Side-chain choices in a minibinder for a PadR family regulator

The target is a bacterial PadR family transcriptional regulator.

Target sequence: MEYVLLGLLALRVMSIYEIKKALERGITLFYSASFGSINAAIDRMLAKGWIEGEEKVEHGRNKKVFHLTAAGREAFGEWLVSEIEEEKVKDPALTRLYFLGLAPAEERIRTLEAHLQRLRQLLSRLDSLHQQTASLQIAPELQPIAKFQMLTLQYGREFYAFNIRWYENLLAALKQEQPSA

Starting binder sequence: MTKEELLEEKARLQVYSLGLYMTAFLAHLAKADEKGTEEAWKEAEKILDEIQEDYEKEAKEIEEEIAKH

Predicted structure:
């Protein structure tokens, strides 16, 4: 939690409301921690001296924003290049696949065809997003940041493309084993 | 804020908003697909529209401040 928040603040100075909104809207894709701990994480980062609050005037109103300290930038930089933790892989399709031999042959094919169609729909939506972002002009000093953000989209596209090919090959093999249906 | 600082803020806003839109797209697309309902897809589109609108509003405010310099 704390290092993801440091990463957000390395991109922009943000209020607690803006931080909560960013996590609720999207960053949870890459981070599975509970949102109920956001305030506790901010309090710990303040206590560690990693972030500081500052009052800003916006539209004639005061709002409190947070920014990284030198210690916060150092802590984030050290975490960012540290050894990447292993994660437990959970894949519901693999779980179903493991047991599908217990189902009738025609149900195996129907189930796998439905999954393949869903994968194709997901990849099509990721391809649409890729097309929308391909022509964006980014300031040269920020291009490395944008490049690595876009690599996560490319990973998703390649993940679904691989799975589609894998299930297409499996279905072709299973259909060759079927007597005439 | 100086003109140079405002230009940097605008550039950082663009990169931040791109990352947020992309992660929101991926997160809410998967959630809407799990539910499989038209309402779920419309909710995902609304969140994406809000991110785009917030970006456009903030970018315009920064541009107006730059024009004063």
């Amino acid at each position: 939690m704390e290092y993801v928040l440091l990463g957000l603040l390395a991109l922009r100075v943000m209020s607690i409301y803006e931080i909560k909104k960013a996590l609720e809207r999207g960053i949870t894709l890459f981070y599975s921690a509970s949102f109920g701990s956001i305030n506790a994480a901010i309090d710990r980062m303040l206590a560690k001296g990693w972030i500081e609050g500052e009052e800003k005037v916006e539209h004639g109103r005061n709002k409190k924003v947070f920014h990284l300290t030198a210690a916060g930038r150092e802590a984030f930089g050290e975490w960012l290049v540290s050894e990447i933790e292993e994660e437990k892989v959970k894949d519901p399709a693999l779980t179903r696949l493991y047991f599908l031999g217990l189902a009738p042959a025609e149900e195996r094919i129907r189930t796998l065809e439905a999954h393949l169609q869903r994968l194709r729909q997901l990849l099509s939506r990721l391809d649409s997003l890729h097309q929308q972002t391909a022509s964006l002009q980014i300031a040269p000093e920020l291009q490395p940041i944008a490049k690595f953000q876009m690599l996560t989209l490319q990973y998703g596209r390649e993940f679904y493309a691989f799975n589609i090919r894998w299930y297409e090959n499996l279905l072709a093999a299973l259909k060759q084993e079927q007597p005439s249906a | 804020m100086t003109k140079e600082e405002l230009l940097e803020e605008k550039a950082r806003l663009q990169v931040y908003s791109l990352g947020l839109y992309m992660t929101a797209f991926l997160a809410h697309l998967a959630k809407a697909d799990e539910k499989g309902t038209e309402e779920a897809w419309k909710e995902a589109e609304k969140i994406l529209d809000e991110i785009q609108e917030d970006y456009e509003k903030e970018a315009k405010e920064i541009e107006e401040e730059i024009a004063k310099h």

All structures and binding outcomes here are computed predictions, not measurements.

What happens when the starting binder takes the mutations Leu13Lys + Leu26Phe?

Predicted binding is reduced, so the start remains the incumbent, the best design so far. Binder Leu13 originally grazes target Arg12, and binder Leu26 rests against target Leu29. The variant cannot be placed reliably on the target, so its contacts are unknown. Lysine may be repelled by the arginine, or phenylalanine may be too bulky.

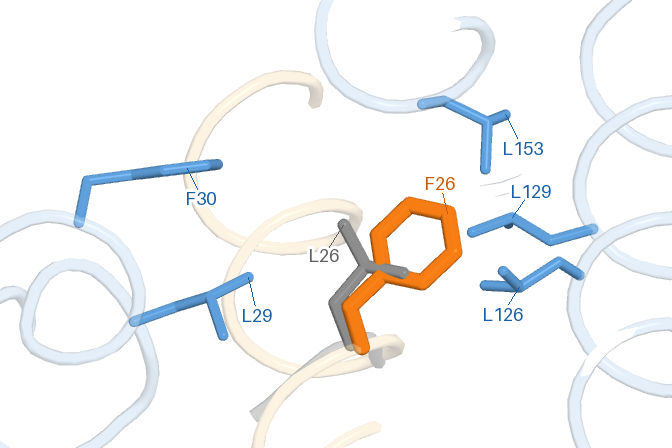
Leu26Phe, overlaid on the earlier pose, with the old side chain gray, the new one orange and target Leu29, Phe30, Leu126, Leu129 and Leu153 blue. These views use one predicted model apiece and draw its polar contacts as dashes; the description keeps to bonds found in a majority of the models.

How does Leu13Phe + Ile51Val compare with the incumbent?

It comes out behind in the prediction. A ring replaces the leucine near target Arg12, and binder Ile51, which lies against target Arg25, loses a carbon. With no dependable model of this complex, contacts cannot explain the result.

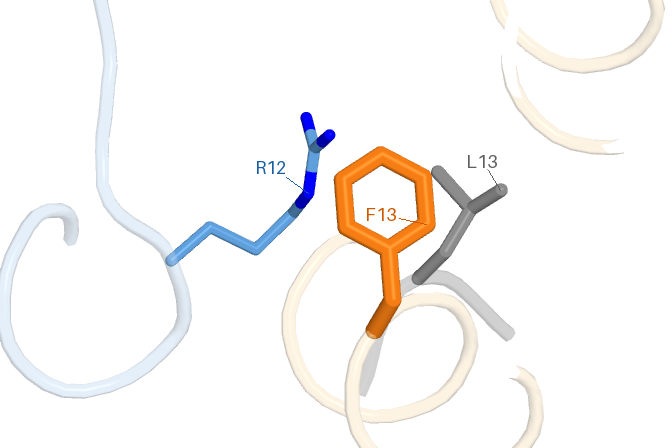
Leu13Phe beside target Arg12, with the variant overlaid on the earlier pose.

What is the effect of Ala11Arg + Trp41Tyr?

Predicted binding is essentially unchanged, and the incumbent stays. Binder Ala11 only brushes target Ala139 and Leu142, whereas arginine settles against that alanine. Tyrosine keeps the tryptophan's contact with target Arg125, suggesting that either ring can serve there in this design.

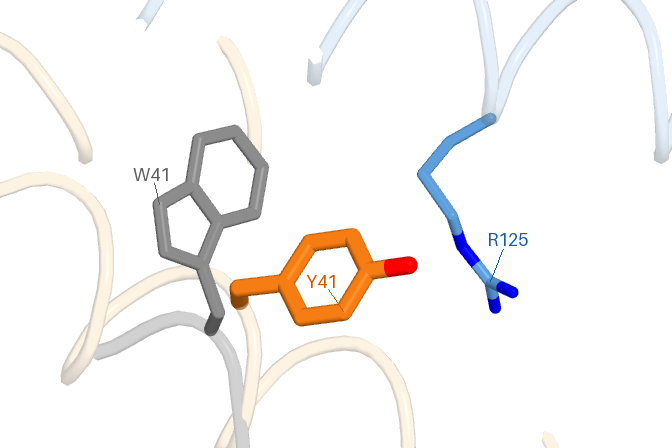
Trp41Tyr beside target Arg125, with the old binder overlaid on the new pose.

Where does Gln14Phe + Tyr16Leu rank?

This variant is a predicted loss. In the incumbent, binder Gln14 hydrogen-bonds to the backbone of target Gln137, and binder Tyr16 spreads over target Leu11, Arg12 and Met14. Phenylalanine cannot make that bond and leucine offers less surface, which may be why no convincing complex emerges.

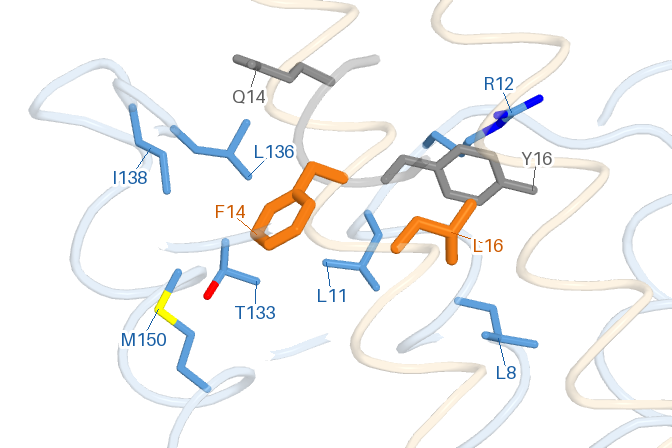
Gln14Phe + Tyr16Leu among target residues including Leu11, Arg12, Leu136 and Ile138.

What about Leu13Ile + Gln14Leu?

Predicted binding is reduced, and the binder's placement is uncertain. Isoleucine reshapes a residue with only marginal contact to target Arg12, while leucine removes the amide that bonds to the backbone of target Gln137. Losing that bond is a plausible cost shared with the previous variant, though neither isolates it.

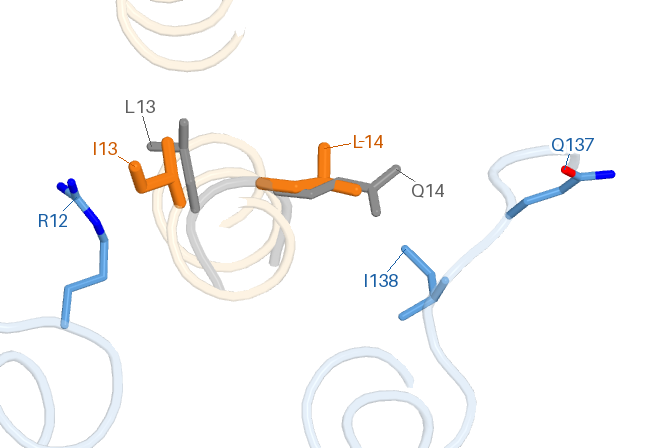
Leu13Ile + Gln14Leu, overlaid on the earlier pose, with target Arg12, Gln137 and Ile138.

How does the binder respond to Leu18Pro + Leu26His?

The result is a predicted loss, without a trustworthy pose. Binder Leu18 normally sits against target Thr133 and Leu136, and binder Leu26 against target Leu29. Proline lacks the backbone hydrogen a helix relies on and probably distorts the first helix, while histidine brings polarity to a hydrophobic contact.

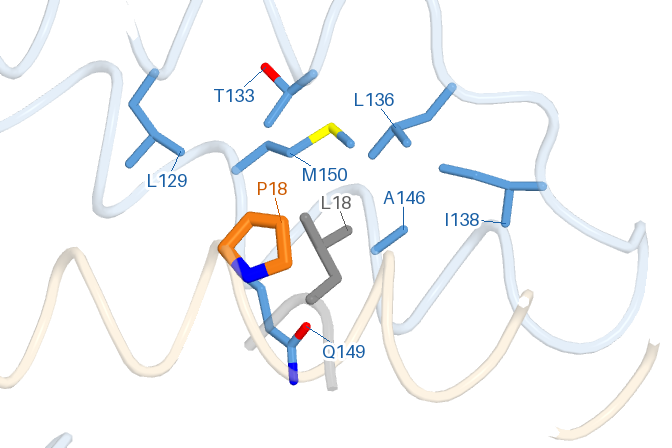
Leu18Pro with nearby target residues including Thr133, Leu136 and Met150.

What does Met22Ile + Asp33Ala do?

Predicted binding is improved, and this variant becomes the incumbent. Binder Ile22 meets target Gln149, Met150 and Leu153 as methionine does, perhaps with less flexibility to surrender on binding. Binder Ala33 gives up the aspartate's salt bridge to target Arg118, but hydrogen-bonds to it through the backbone and still touches target Leu122. Alanine also suits a helix better than aspartate.

Elsewhere, the backbone of binder Val15 gains a hydrogen bond to target Gln149, and binder Trp41 reaches target Gln121. Neither mutation can be credited alone.

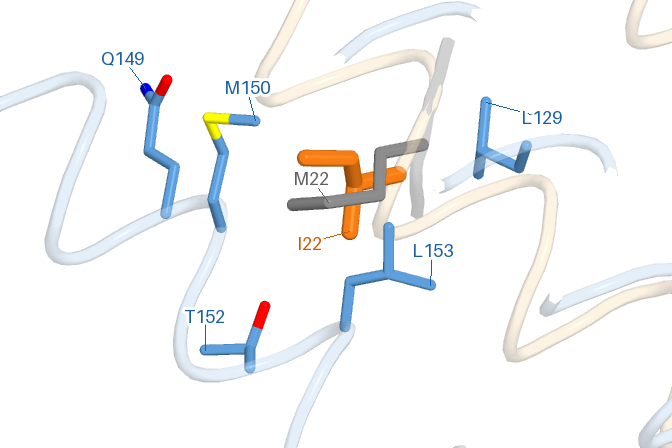
Met22Ile amid target Leu129, Gln149, Met150, Thr152 and Leu153.

With those mutations carried forward, how does Val15Ile + Trp41Tyr fare?

It falls behind in the prediction. Binder Ile15 keeps valine's contacts and adds target Ile138 and Ala146, while binder Tyr41 holds target Arg125 but loses Gln121. Trp41Tyr is tolerated in the earlier pairing, so either the newer Gln121 contact matters or isoleucine may crowd its site.

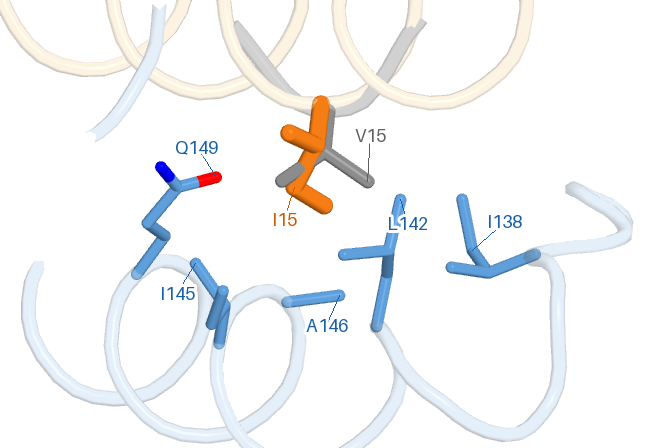
Val15Ile with target Ile138, Leu142, Ile145, Ala146 and Gln149.

What follows from Gln14Arg + Glu45Asn?

A predicted loss follows. Binder Arg14 preserves the bond to the backbone of target Gln137 and also leans on Ile138. On the binder's second helix, Asn45 makes only a hydrogen bond to target Arg125, where glutamate makes a salt bridge. The missing charge pair may contribute, as may binder Ala33 leaving target Leu122 and binder Glu9 approaching the like-charged target Glu58.

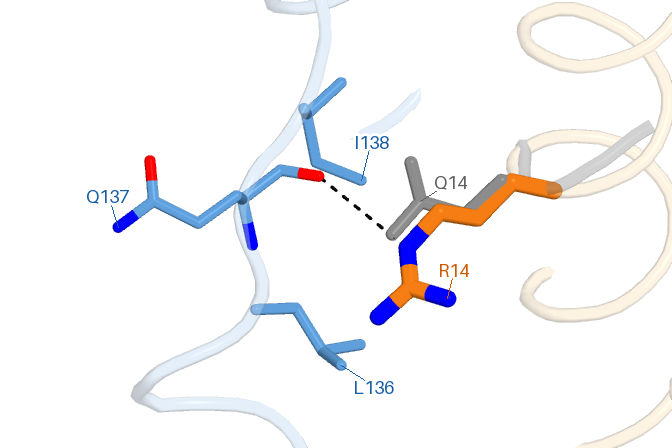
Gln14Arg alongside target Leu136, Gln137 and Ile138.

How does Leu18Asn + Trp41Gln turn out?

Predicted binding is reduced. In the incumbent, binder Leu18 nestles against target Thr133, Leu136 and Met150; asparagine hydrogen-bonds to the threonine and keeps the leucine, but loses the methionine. Binder Gln41 scarcely reaches target Arg125, and binder Val15 and Ile22 lose their respective bond and packing with target Gln149. The new hydrogen bond apparently does not repay the lost nonpolar surface.

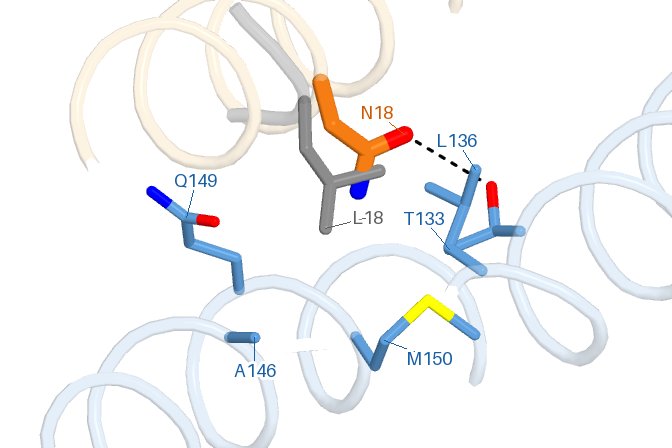
Leu18Asn facing target Thr133, Leu136, Ala146, Gln149 and Met150.

What is the verdict on Gly19Leu + Leu29Phe?

It is a large predicted loss. Binder Gly19 lies just within reach of target Gln149, and leucine presses against that residue. Binder position 29 contacts target Arg125 before and after. The contacts show no clear cause, although glycine may allow a close approach that a bulky side chain obstructs.

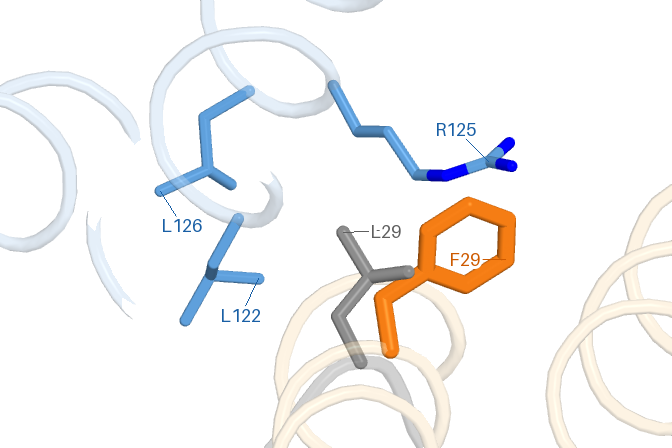
Leu29Phe near target Leu122, Arg125 and Leu126.

Where does Gln14Leu + Val15Tyr land?

It lands far behind in the prediction, with no reliable bound arrangement. Leucine cannot keep the hydrogen bond to target Gln137. Tyrosine is much larger than binder Val15, which fits against target Leu142 and Ile145, so overfilling that site is another possible cause.

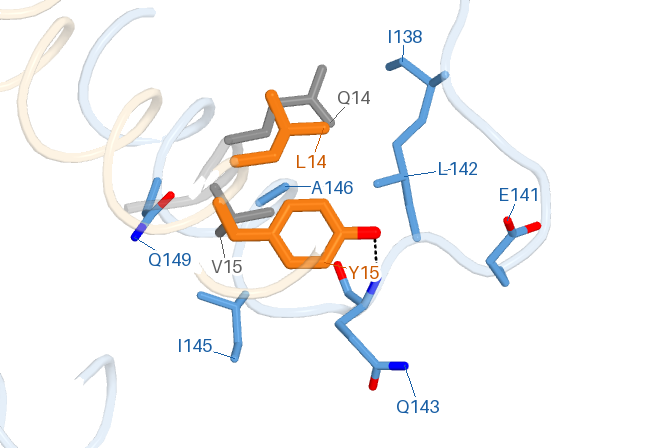
Gln14Leu + Val15Tyr with target residues including Ile138, Leu142, Ile145 and Gln149.

What changes with Ala27Leu + Asp54Leu?

Predicted binding is sharply reduced, and the binder shifts on the target. Binder Ala27 sits against target Leu29, yet the larger leucine only skims target Gly26 and Leu29. Replacing binder Asp54 removes salt bridges to target Lys21 and Arg25 and leaves no stable contact there. That acid may help hold the second helix in position, though its effect is not isolated.

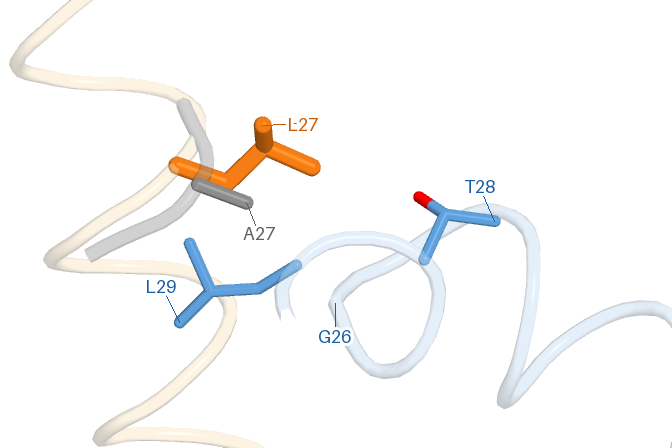
Ala27Leu next to target Gly26, Thr28 and Leu29.

How does Ala11Leu + Ala30Val affect the design?

The pair brings a predicted loss. Both alanines make only glancing contacts, whereas binder Leu11 rests on target Ala139 and binder Val30 on target Tyr160. However, binder Arg12 loses target Leu142, and binder Ala33 loses target Leu122. The added bulk may gain local contact at its neighbors' expense.

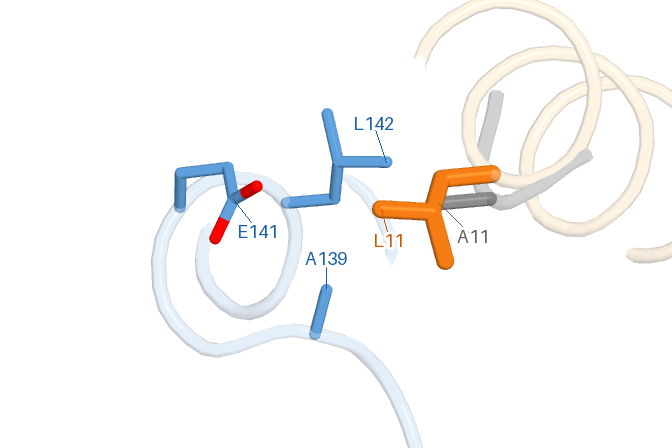
Ala11Leu with target Ala139, Glu141 and Leu142.

What comes of Val15Ile + Ile22Leu?

This variant trails the incumbent in the prediction. Binder Ile15 again adds target Ile138 and Ala146, and binder Leu22 adds target Leu129 to its existing partners, while binder Arg12 loses target Leu142. Both variants containing Val15Ile fall behind, hinting that valine fits better even though isoleucine touches more.

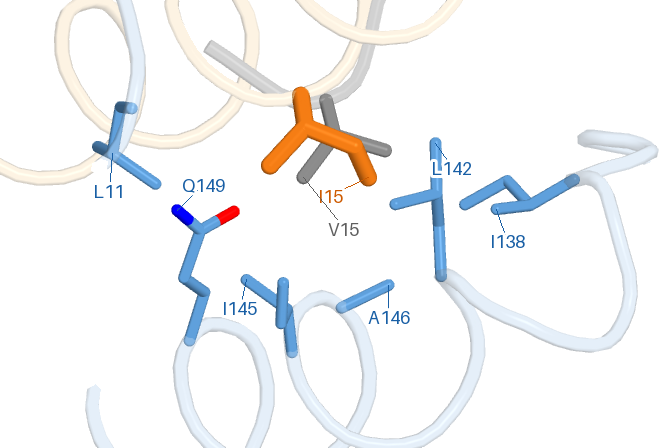
Val15Ile among target Leu11, Ile138, Leu142, Ile145, Ala146 and Gln149.

How does Ala33Glu + Glu50Trp compare?

Predicted binding is about unchanged, so neither mutation is kept. Binder Glu33 forms a salt bridge with target Arg118 in place of alanine's backbone bond, while binder Trp50 exchanges a salt bridge to target Arg25 for packing against it. The effects may cancel, or both may be small.

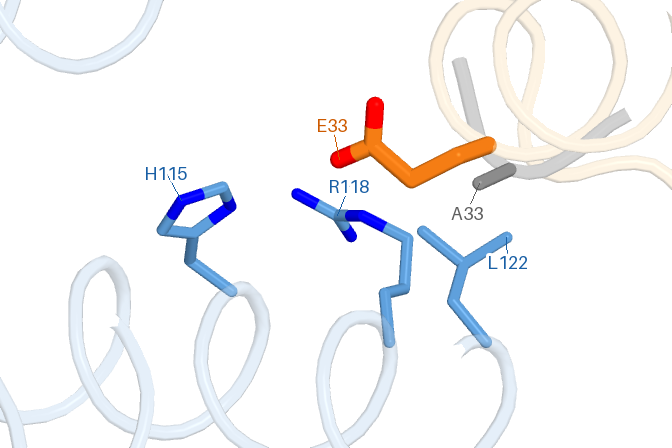
Ala33Glu beside target His115, Arg118 and Leu122.

What does His28Tyr + Leu29Phe bring?

It brings a predicted gain, and both mutations join the incumbent. Binder His28 hydrogen-bonds to the backbone of target Arg25; tyrosine bonds to the backbone of target Glu24 instead and lies against the arginine. Binder Phe29 retains target Arg125, and binder Thr23 picks up target Leu29.

Tyrosine's combined reach and ring surface offer a plausible explanation, but it is not tested alone. Since Leu29Phe is accommodated here, suspicion for the earlier large loss falls more heavily on Gly19Leu.

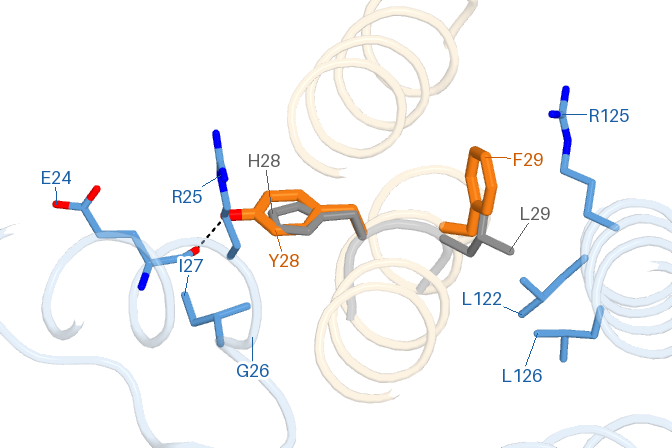
His28Tyr + Leu29Phe with target residues including Glu24, Arg25, Leu122 and Arg125.

What happens with Phe25Gly + Ala27Lys?

The variant comes out ahead in the prediction and becomes the incumbent. Binder Phe25 covers target Arg125, Leu126 and Leu129, whereas glycine hardly meets the two leucines. Binder Ala27, now against target Thr28, gives way to a lysine that hydrogen-bonds to the backbone of target Glu24 and lies along Gly26.

Binder Gln14 also gains target Ile138, and binder Leu18 gains target Thr133 and Ala146, although binder Gly19 loses a backbone bond to target Gln149 and binder Thr23 loses target Leu29. Removing the ring may let the helix settle differently, or the lysine may outweigh a cost of glycine.

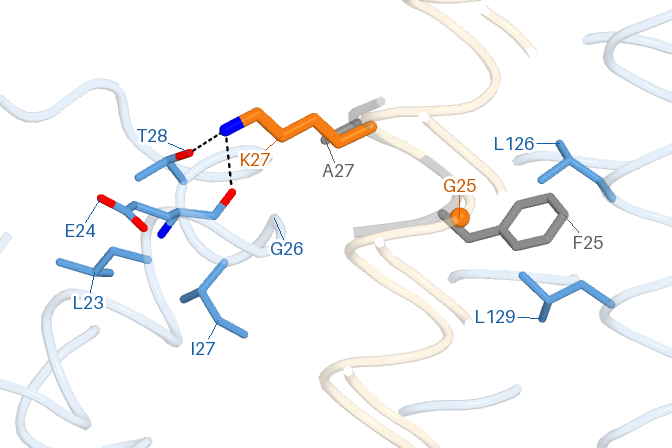
Phe25Gly + Ala27Lys with target residues including Glu24, Gly26, Thr28, Leu126 and Leu129.

Which design ranks best overall?

The binder carrying Met22Ile + Phe25Gly + Ala27Lys + His28Tyr + Leu29Phe + Asp33Ala does, with a confidently modeled interface and a large predicted gain over the start.

Final binder sequence: MTKEELLEEKARLQVYSLGLYITAGLKYFAKAAEKGTEEAWKEAEKILDEIQEDYEKEAKEIEEEIAKH

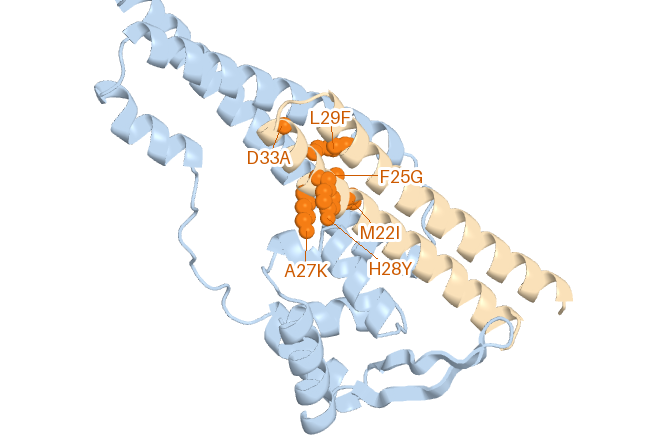
The whole final complex, with the target pale blue, the binder pale orange and side chains that differ from the start as orange spheres.

What does this target want from a binder?

The predictions favor a first helix with moderately sized hydrophobic side chains: binder Val15 against target Leu142 and Ile145, binder Leu18 against target Leu136 and Met150, binder Ile22 against target Met150 and Leu153, and binder Leu26 against target Leu29 and Leu126. Around them, they favor hydrogen-bond donors that reach the target's backbone, with binder Gln14 meeting target Gln137 and binder Lys27 and Tyr28 meeting target Glu24.

The target's basic residues are matched by rings and acids. Target Arg12 receives binder Tyr16 and Glu58, target Arg125 receives binder Phe29, Trp41 and Glu45, and target Lys21 and Arg25 pair with binder Asp54. An acid appears optional at binder position 33, and the best design stays small at 19, 25 and 30.

Because the mutations come in pairs, advice on single positions is inferred. On the binder, the predictions argue against extra bulk at 15 or 19, proline or a polar residue at 18, a nonpolar residue at 14, and removing the acids at 45 and 54.